Variants of a minibinder against MraZ

Our starting design was a 68-residue minibinder that rested two helices against the transcriptional regulator MraZ from Actinomycetota. Every structure and binding outcome I will describe was computed, and none was measured.

The target sequence: MTFRGTFDLTLDAKNRLTVPTRYRASFAEGIVLAAGLEDCVAIWRPEDYDAWTAAALEGHSPLSPEFRKLKRHFTANSHPTELDGAGRVMVPRFLLDSGKLTKDVSVVGAGECLEIWDRTGWASYNGEVLENVSDIAAGLQSSAG

The starting design: SIEFLESKMVALAEQMKPLVEQMKAAEADGDESKAEEVKAEYDFLQSQLHRAYRAYMFYKRQAEAANQ

This is the structural model for those sequences.
Amino acid sequence: MTFRGTFDLTLDAKNRLTVPTRYRASFAEGIVLAAGLEDCVAIWRPEDYDAWTAAALEGHSPLSPEFRKLKRHFTANSHPTELDGAGRVMVPRFLLDSGKLTKDVSVVGAGECLEIWDRTGWASYNGEVLENVSDIAAGLQSSAG
Amino acid sequence: SIEFLESKMVALAEQMKPLVEQMKAAEADGDESKAEEVKAEYDFLQSQLHRAYRAYMFYKRQAEAANQ
């Protein structure tokens, strides 16, 4: 399953997100909300989150501090939950804080998961990416022989 | 490699540029179906760009740490 697109949405008074209808079947067996690598909150199918974290840990010895630190991060910053009868998921406060989310959000398909970004934060991140790519392009043109 | 990711990001950004113009044209024509189609393609390329950017930043940080 590949999650795509960008949806501008608003969290309700109970911090619930109405998941886009096209993706609700993908979450019928549960959801893991997890802190993203950026200022966002990821929405995962449980089996995909398990696979992703296992792959991230593969480069480390289970006895190493790096492994224990990463594993603790993945377990402490995740929240197993499910859609309610109206197709909504509640985002707990610690994840709202971690993602710096206000009520106005952008839900973004990130391929393996959906991501919840603050709407202003998403705009800023997009600008950062394009600026860095422009700098890379300029550098490549300068070194072209 | 980092060089591969750099080239990929630049190529994706170049593919996205004409879609901005196509979206403007479709909106000017009032063609909502075409505008939605172009937006879907743009959003797909943008997601691939951000994915490459995340990988690029990860490997760039690793490369910098290894050179200390």

On the binder's first helix, E6, M9 and V10 lay against target I136, V133 and A137, respectively. On its second, L49, H50, Y53 and Y56 covered the target's helical stretch from W122 to I136. Binder D43 and F44 met the target loop at G5 and R4, and binder R54 formed salt bridges with target E38 and E115. Each mutation was made on the best design so far, which I will call the baseline.

When L to I at position 49 was introduced, the predicted verdict for binding was impairment. Binder L49 had rested on target V129, and the variant could not be placed with confidence. Isoleucine is just as large but branches nearer the backbone, so shape or helix preference may have mattered.

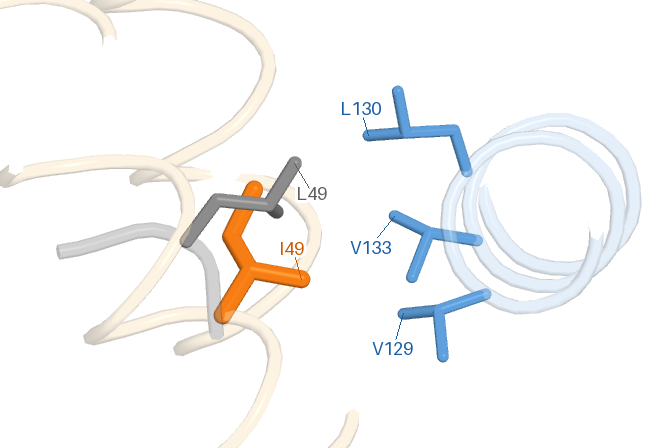
L to I at position 49, with the old side chain gray, the new one orange, and target V129, L130 and V133 blue. In every panel, a dashed line is a polar contact in that particular model; the text follows the consensus of the predictions, so the two can differ.

In the modelled complex, the design with Y to R at position 53 bound far less favorably than the baseline. The tyrosine had lain against target Y125, V129 and N132 and hydrogen-bonded to E128 and N132. Arginine gave no reliable pose. It can donate hydrogen bonds, but presumably could not replace the broad ring.

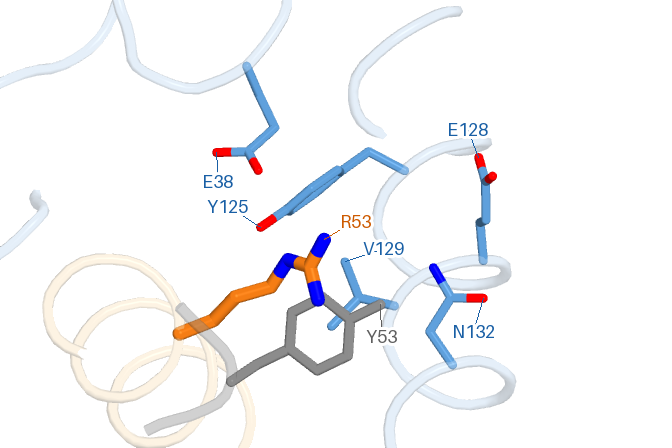
Y to R at position 53, with target E38, Y125, E128, V129 and N132.

For F to V at position 44, predicted binding persisted about unchanged, and the baseline kept F44. The phenylalanine had leaned on target R4, whereas valine only grazed it. That contact apparently contributed little here.

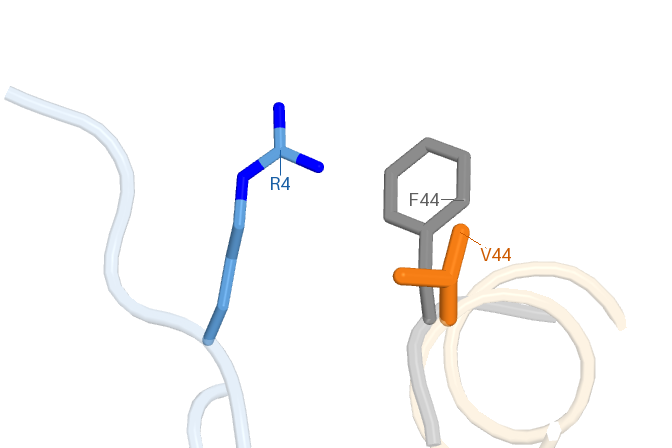
F to V at position 44, beside target R4.

What Y to T at position 53 did, basically, was sharply reduce predicted binding. No dependable placement emerged. Threonine keeps a hydroxyl, but was probably too short to reach target E128 and N132 or to cover V129 as the ring had.

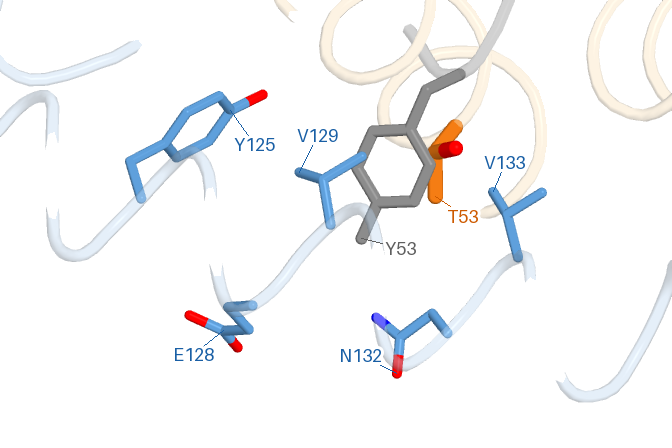
Y to T at position 53, with target Y125, E128, V129 and N132.

Computed binding strength for L to F at position 49 was far lower than for the baseline. The variant's position on the target was uncertain. Phenylalanine is hydrophobic too, but its rigid ring may not have fitted where leucine met target V129.

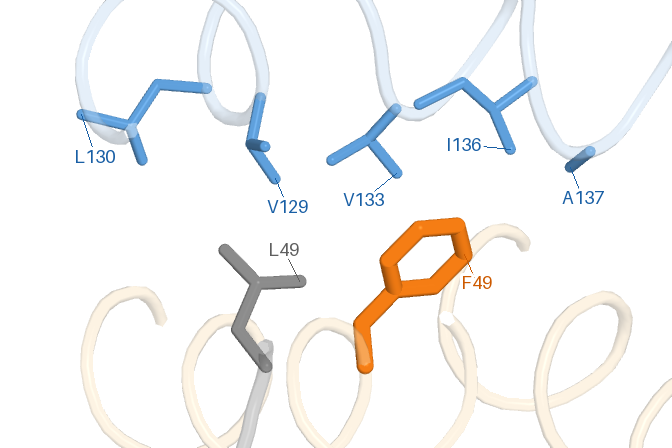
L to F at position 49, with target V129, L130, V133, I136 and A137.

With L to S at position 49 installed, the design was predicted to be a far inferior binder. Again there was no trustworthy pose, and small, polar serine would offer target V129 little hydrophobic surface. Together with isoleucine and phenylalanine, this suggested a site suited to leucine's particular size and shape.

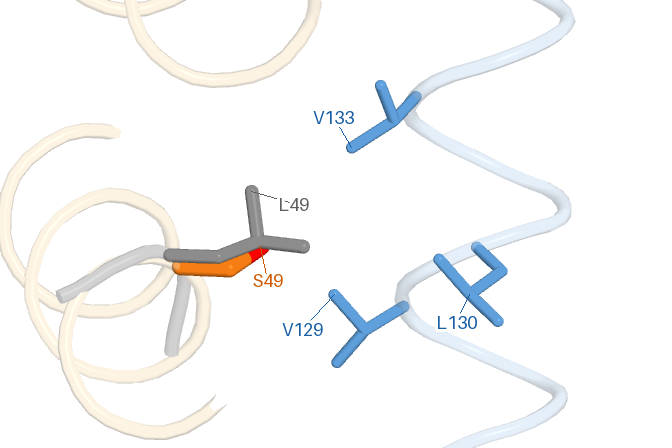
L to S at position 49, laid onto the earlier design's pose, with target V129, L130 and V133.

When V to N at position 10 was introduced, the computed verdict was severe impairment. Valine had sat against target A137, and the variant found no convincing arrangement. An alanine side chain offers an amide no hydrogen-bonding partner, so burying asparagine there was plausibly costly.

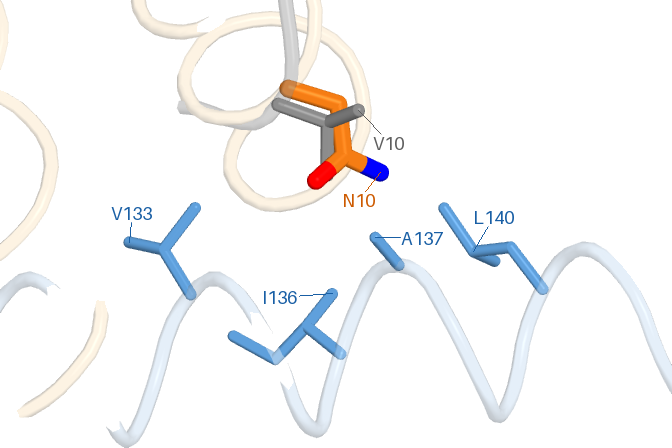
V to N at position 10, laid onto the earlier design's pose, with target V133, I136, A137 and L140.

In the modelled complex, the design with Y to H at position 53 bound far less favorably than the baseline. Its contacts could not be read reliably. Histidine is aromatic, but smaller and more polar than tyrosine. With arginine and threonine also faring badly, the site seemed to need tyrosine's combination of a large ring on target V129 and a far-reaching hydroxyl.

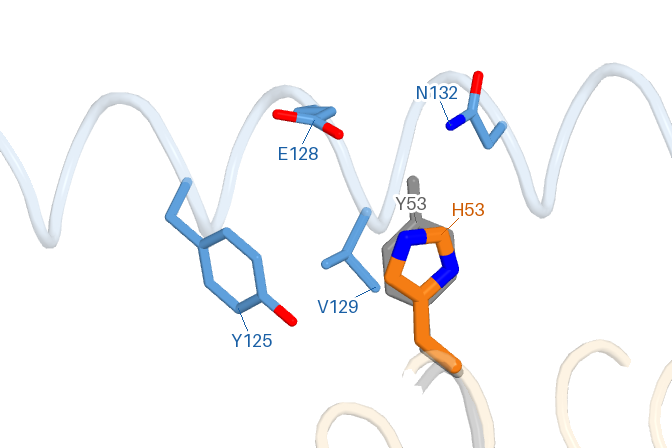
Y to H at position 53, laid onto the earlier design's pose, with target Y125, E128, V129 and N132.

For H to L at position 50, predicted binding improved, and this design became the baseline. Histidine had touched target W122, Y125 and V129 and hydrogen-bonded to N126. Leucine kept the aromatic neighbors and reached target A110, giving up V129 and the hydrogen bond. Elsewhere, binder V10 gained contact with target I136, and binder Y53 lost its hydrogen bond to target E128. A nonpolar side chain likely suited this largely hydrophobic patch well enough to outweigh those losses.

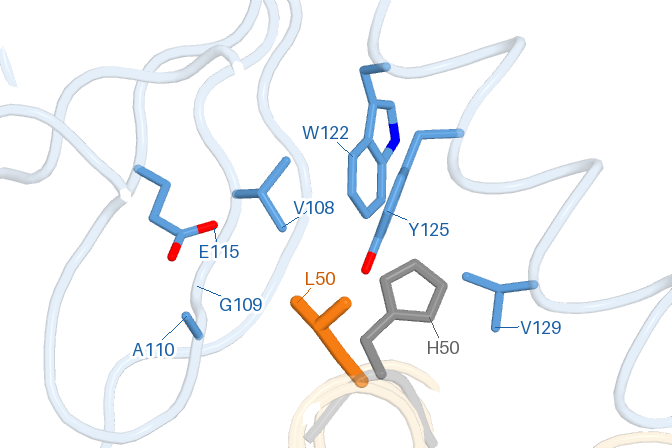
H to L at position 50, with target residues including A110, W122, Y125 and V129.

What D to H at position 43 did was leave predicted binding about as it was, so D43 stayed. Aspartate had touched target G5, and histidine touched T6 as well. Binder Q46 also met target W122, while binder V10 slipped off target I136. These shifts apparently added up to no advantage.

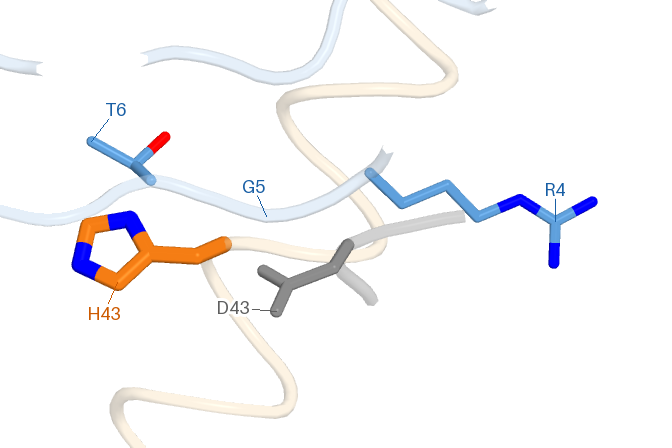
D to H at position 43, with target R4, G5 and T6.

Modelled binding strength for V to K at position 10 was far lower than for the baseline. Valine had nestled against target I136 and A137, and with lysine the binder could not be positioned reliably. Like asparagine, the charged side chain probably clashed with the nonpolar character of this surface.

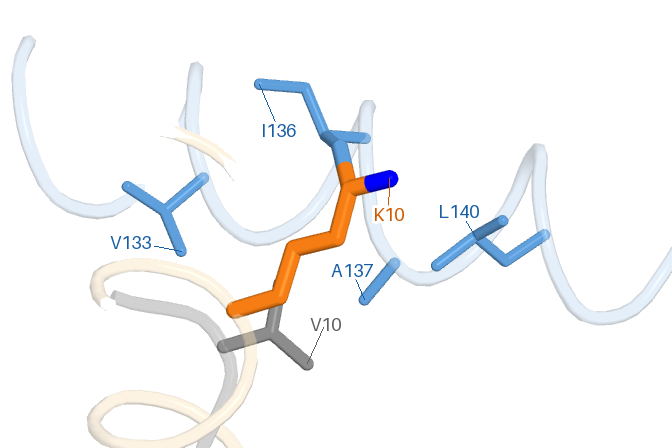
V to K at position 10, with target V133, I136, A137 and L140.

With N to D at position 67 installed, the design was predicted to be a roughly equivalent binder, and the mutation was not kept. Near the binder's C-terminus, neither residue made lasting contact with the target, which likely explains the indifference.

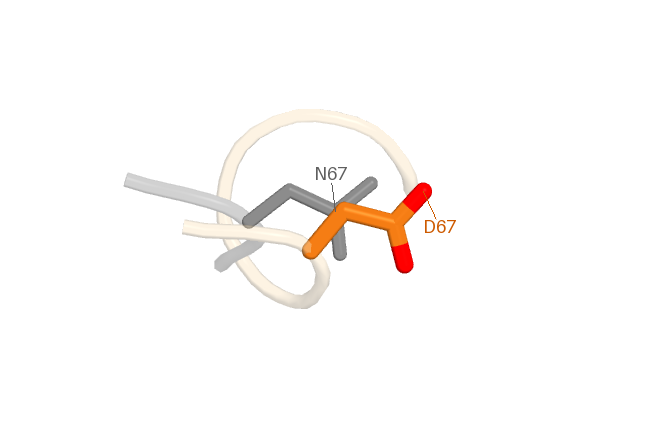
N to D at position 67, with no target residue close enough to be drawn.

When M to S at position 9 was introduced, the predicted verdict was heavy impairment. Methionine had reached target V133, and the serine design had no well-defined pose. Serine presumably lacked both the length and the hydrophobic surface for that contact.

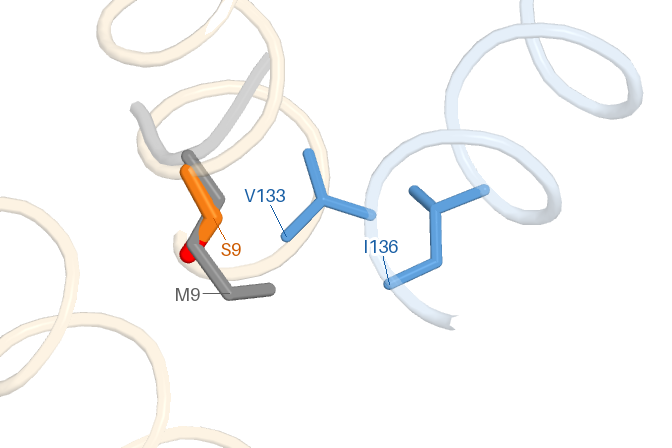
M to S at position 9, laid onto the earlier design's pose, with target V133 and I136.

In the computed complex, the design with M to W at position 9 bound far less favorably than the baseline. Its placement was also doubtful. Tryptophan has ample hydrophobic surface but is bulky and rigid, so the space beside target V133 seemed to suit a flexible chain of intermediate size.

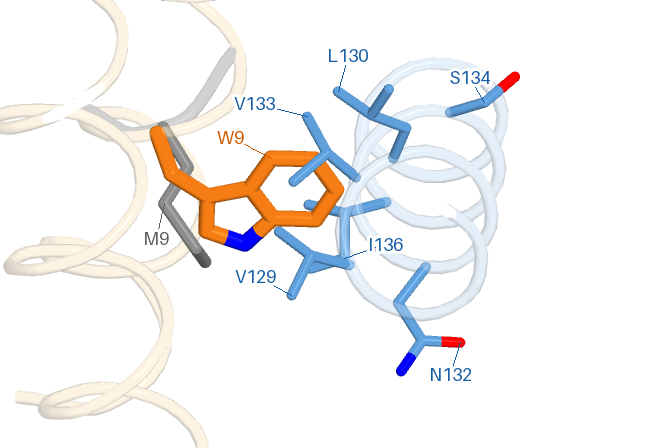
M to W at position 9, laid onto the earlier design's pose, with target residues including V129, V133 and I136.

For E to Y at position 6, predicted binding deteriorated greatly. Glutamate had lain against target I136, and tyrosine left the pose unresolved. You might expect a ring to suit an isoleucine neighbor, so the contacts did not explain this result.

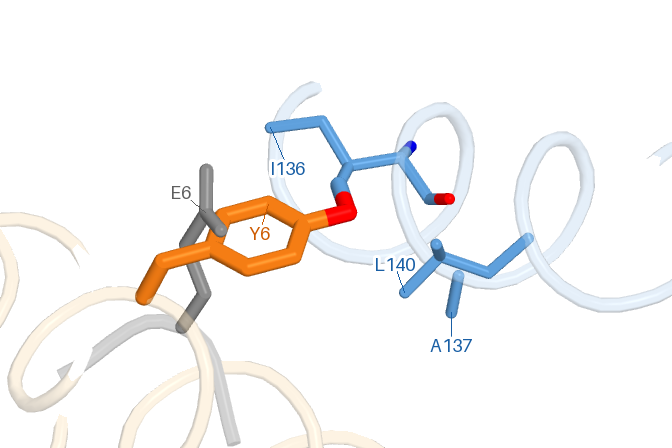
E to Y at position 6, with target I136, A137 and L140.

What Q to N at position 46 did, basically, was boost predicted binding, and N46 joined L50 in the baseline. Glutamine had hydrogen-bonded to target T6, whereas asparagine, a methylene shorter, bonded to target N126, the former partner of binder H50. Binder S47 also gained a hydrogen bond to the backbone of target G109, although binder Y53 lost touch with target Y125. The shorter amide may have allowed a better arrangement of polar groups.

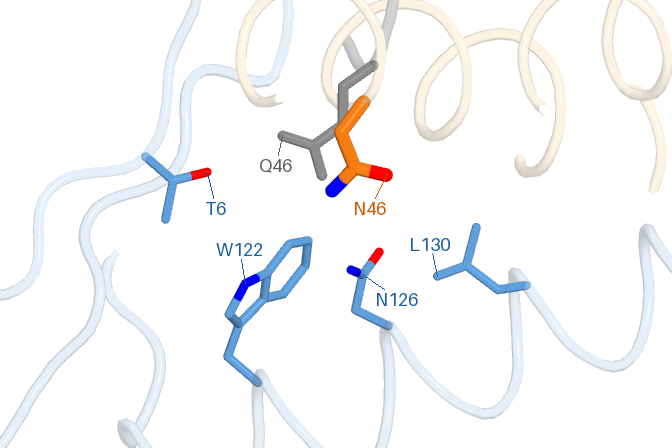
Q to N at position 46, with target T6, W122, N126 and L130.

Computed binding strength for Q to D at position 48 was far higher than for the baseline, and the mutation was kept. Glutamine had made no persistent contact, but aspartate lay against target R4 and formed a salt bridge with it. Binder M9 also reached target I136, while binder K39 lost a hydrogen bond to the backbone of target T6. Pairing a negative charge with that arginine was the likeliest source of the gain.

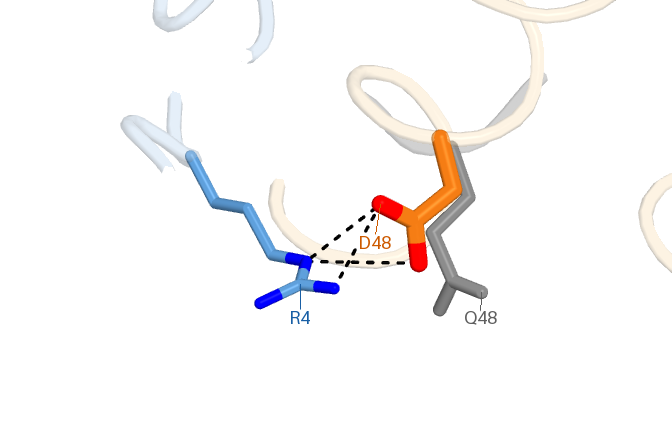
Q to D at position 48, beside target R4.

The best design overall thus carried H to L at position 50, Q to N at position 46 and Q to D at position 48. It was predicted to bind far better than the start, with a confidently modelled interface.

Its sequence: SIEFLESKMVALAEQMKPLVEQMKAAEADGDESKAEEVKAEYDFLNSDLLRAYRAYMFYKRQAEAANQ

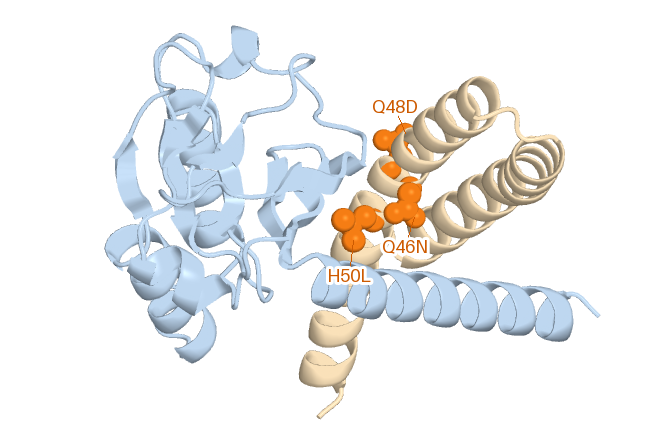
The whole final complex, with the target pale blue, the binder pale orange, and the side chains that differ from the start as orange spheres.

So what did this target want from a binder? Along the target's helical surface, the predictions favored closely fitted hydrophobic side chains: a flexible methionine at binder position 9 on V133 and I136, a compact valine at 10 on A137, leucine at 49, which ended up on V133, and leucine at 50 against W122 and Y125. They also favored tyrosine at binder position 53, covering target V129 and hydrogen-bonding to N132, and glutamate over tyrosine at binder position 6.

Around that core, they favored matched polar partners: a short amide at binder position 46 for target N126, and an acid at 48 for target R4. Binder R51 formed a salt bridge with target E112, as did binder R54 with target E38 and E115, though neither was varied. Binder positions 43, 44 and 67 each tolerated the substitution tried. What the predictions argued against was a polar or charged residue at 10, a much smaller or bulkier one at 9 or 49, even isoleucine at 49, and giving up the tyrosine at 53.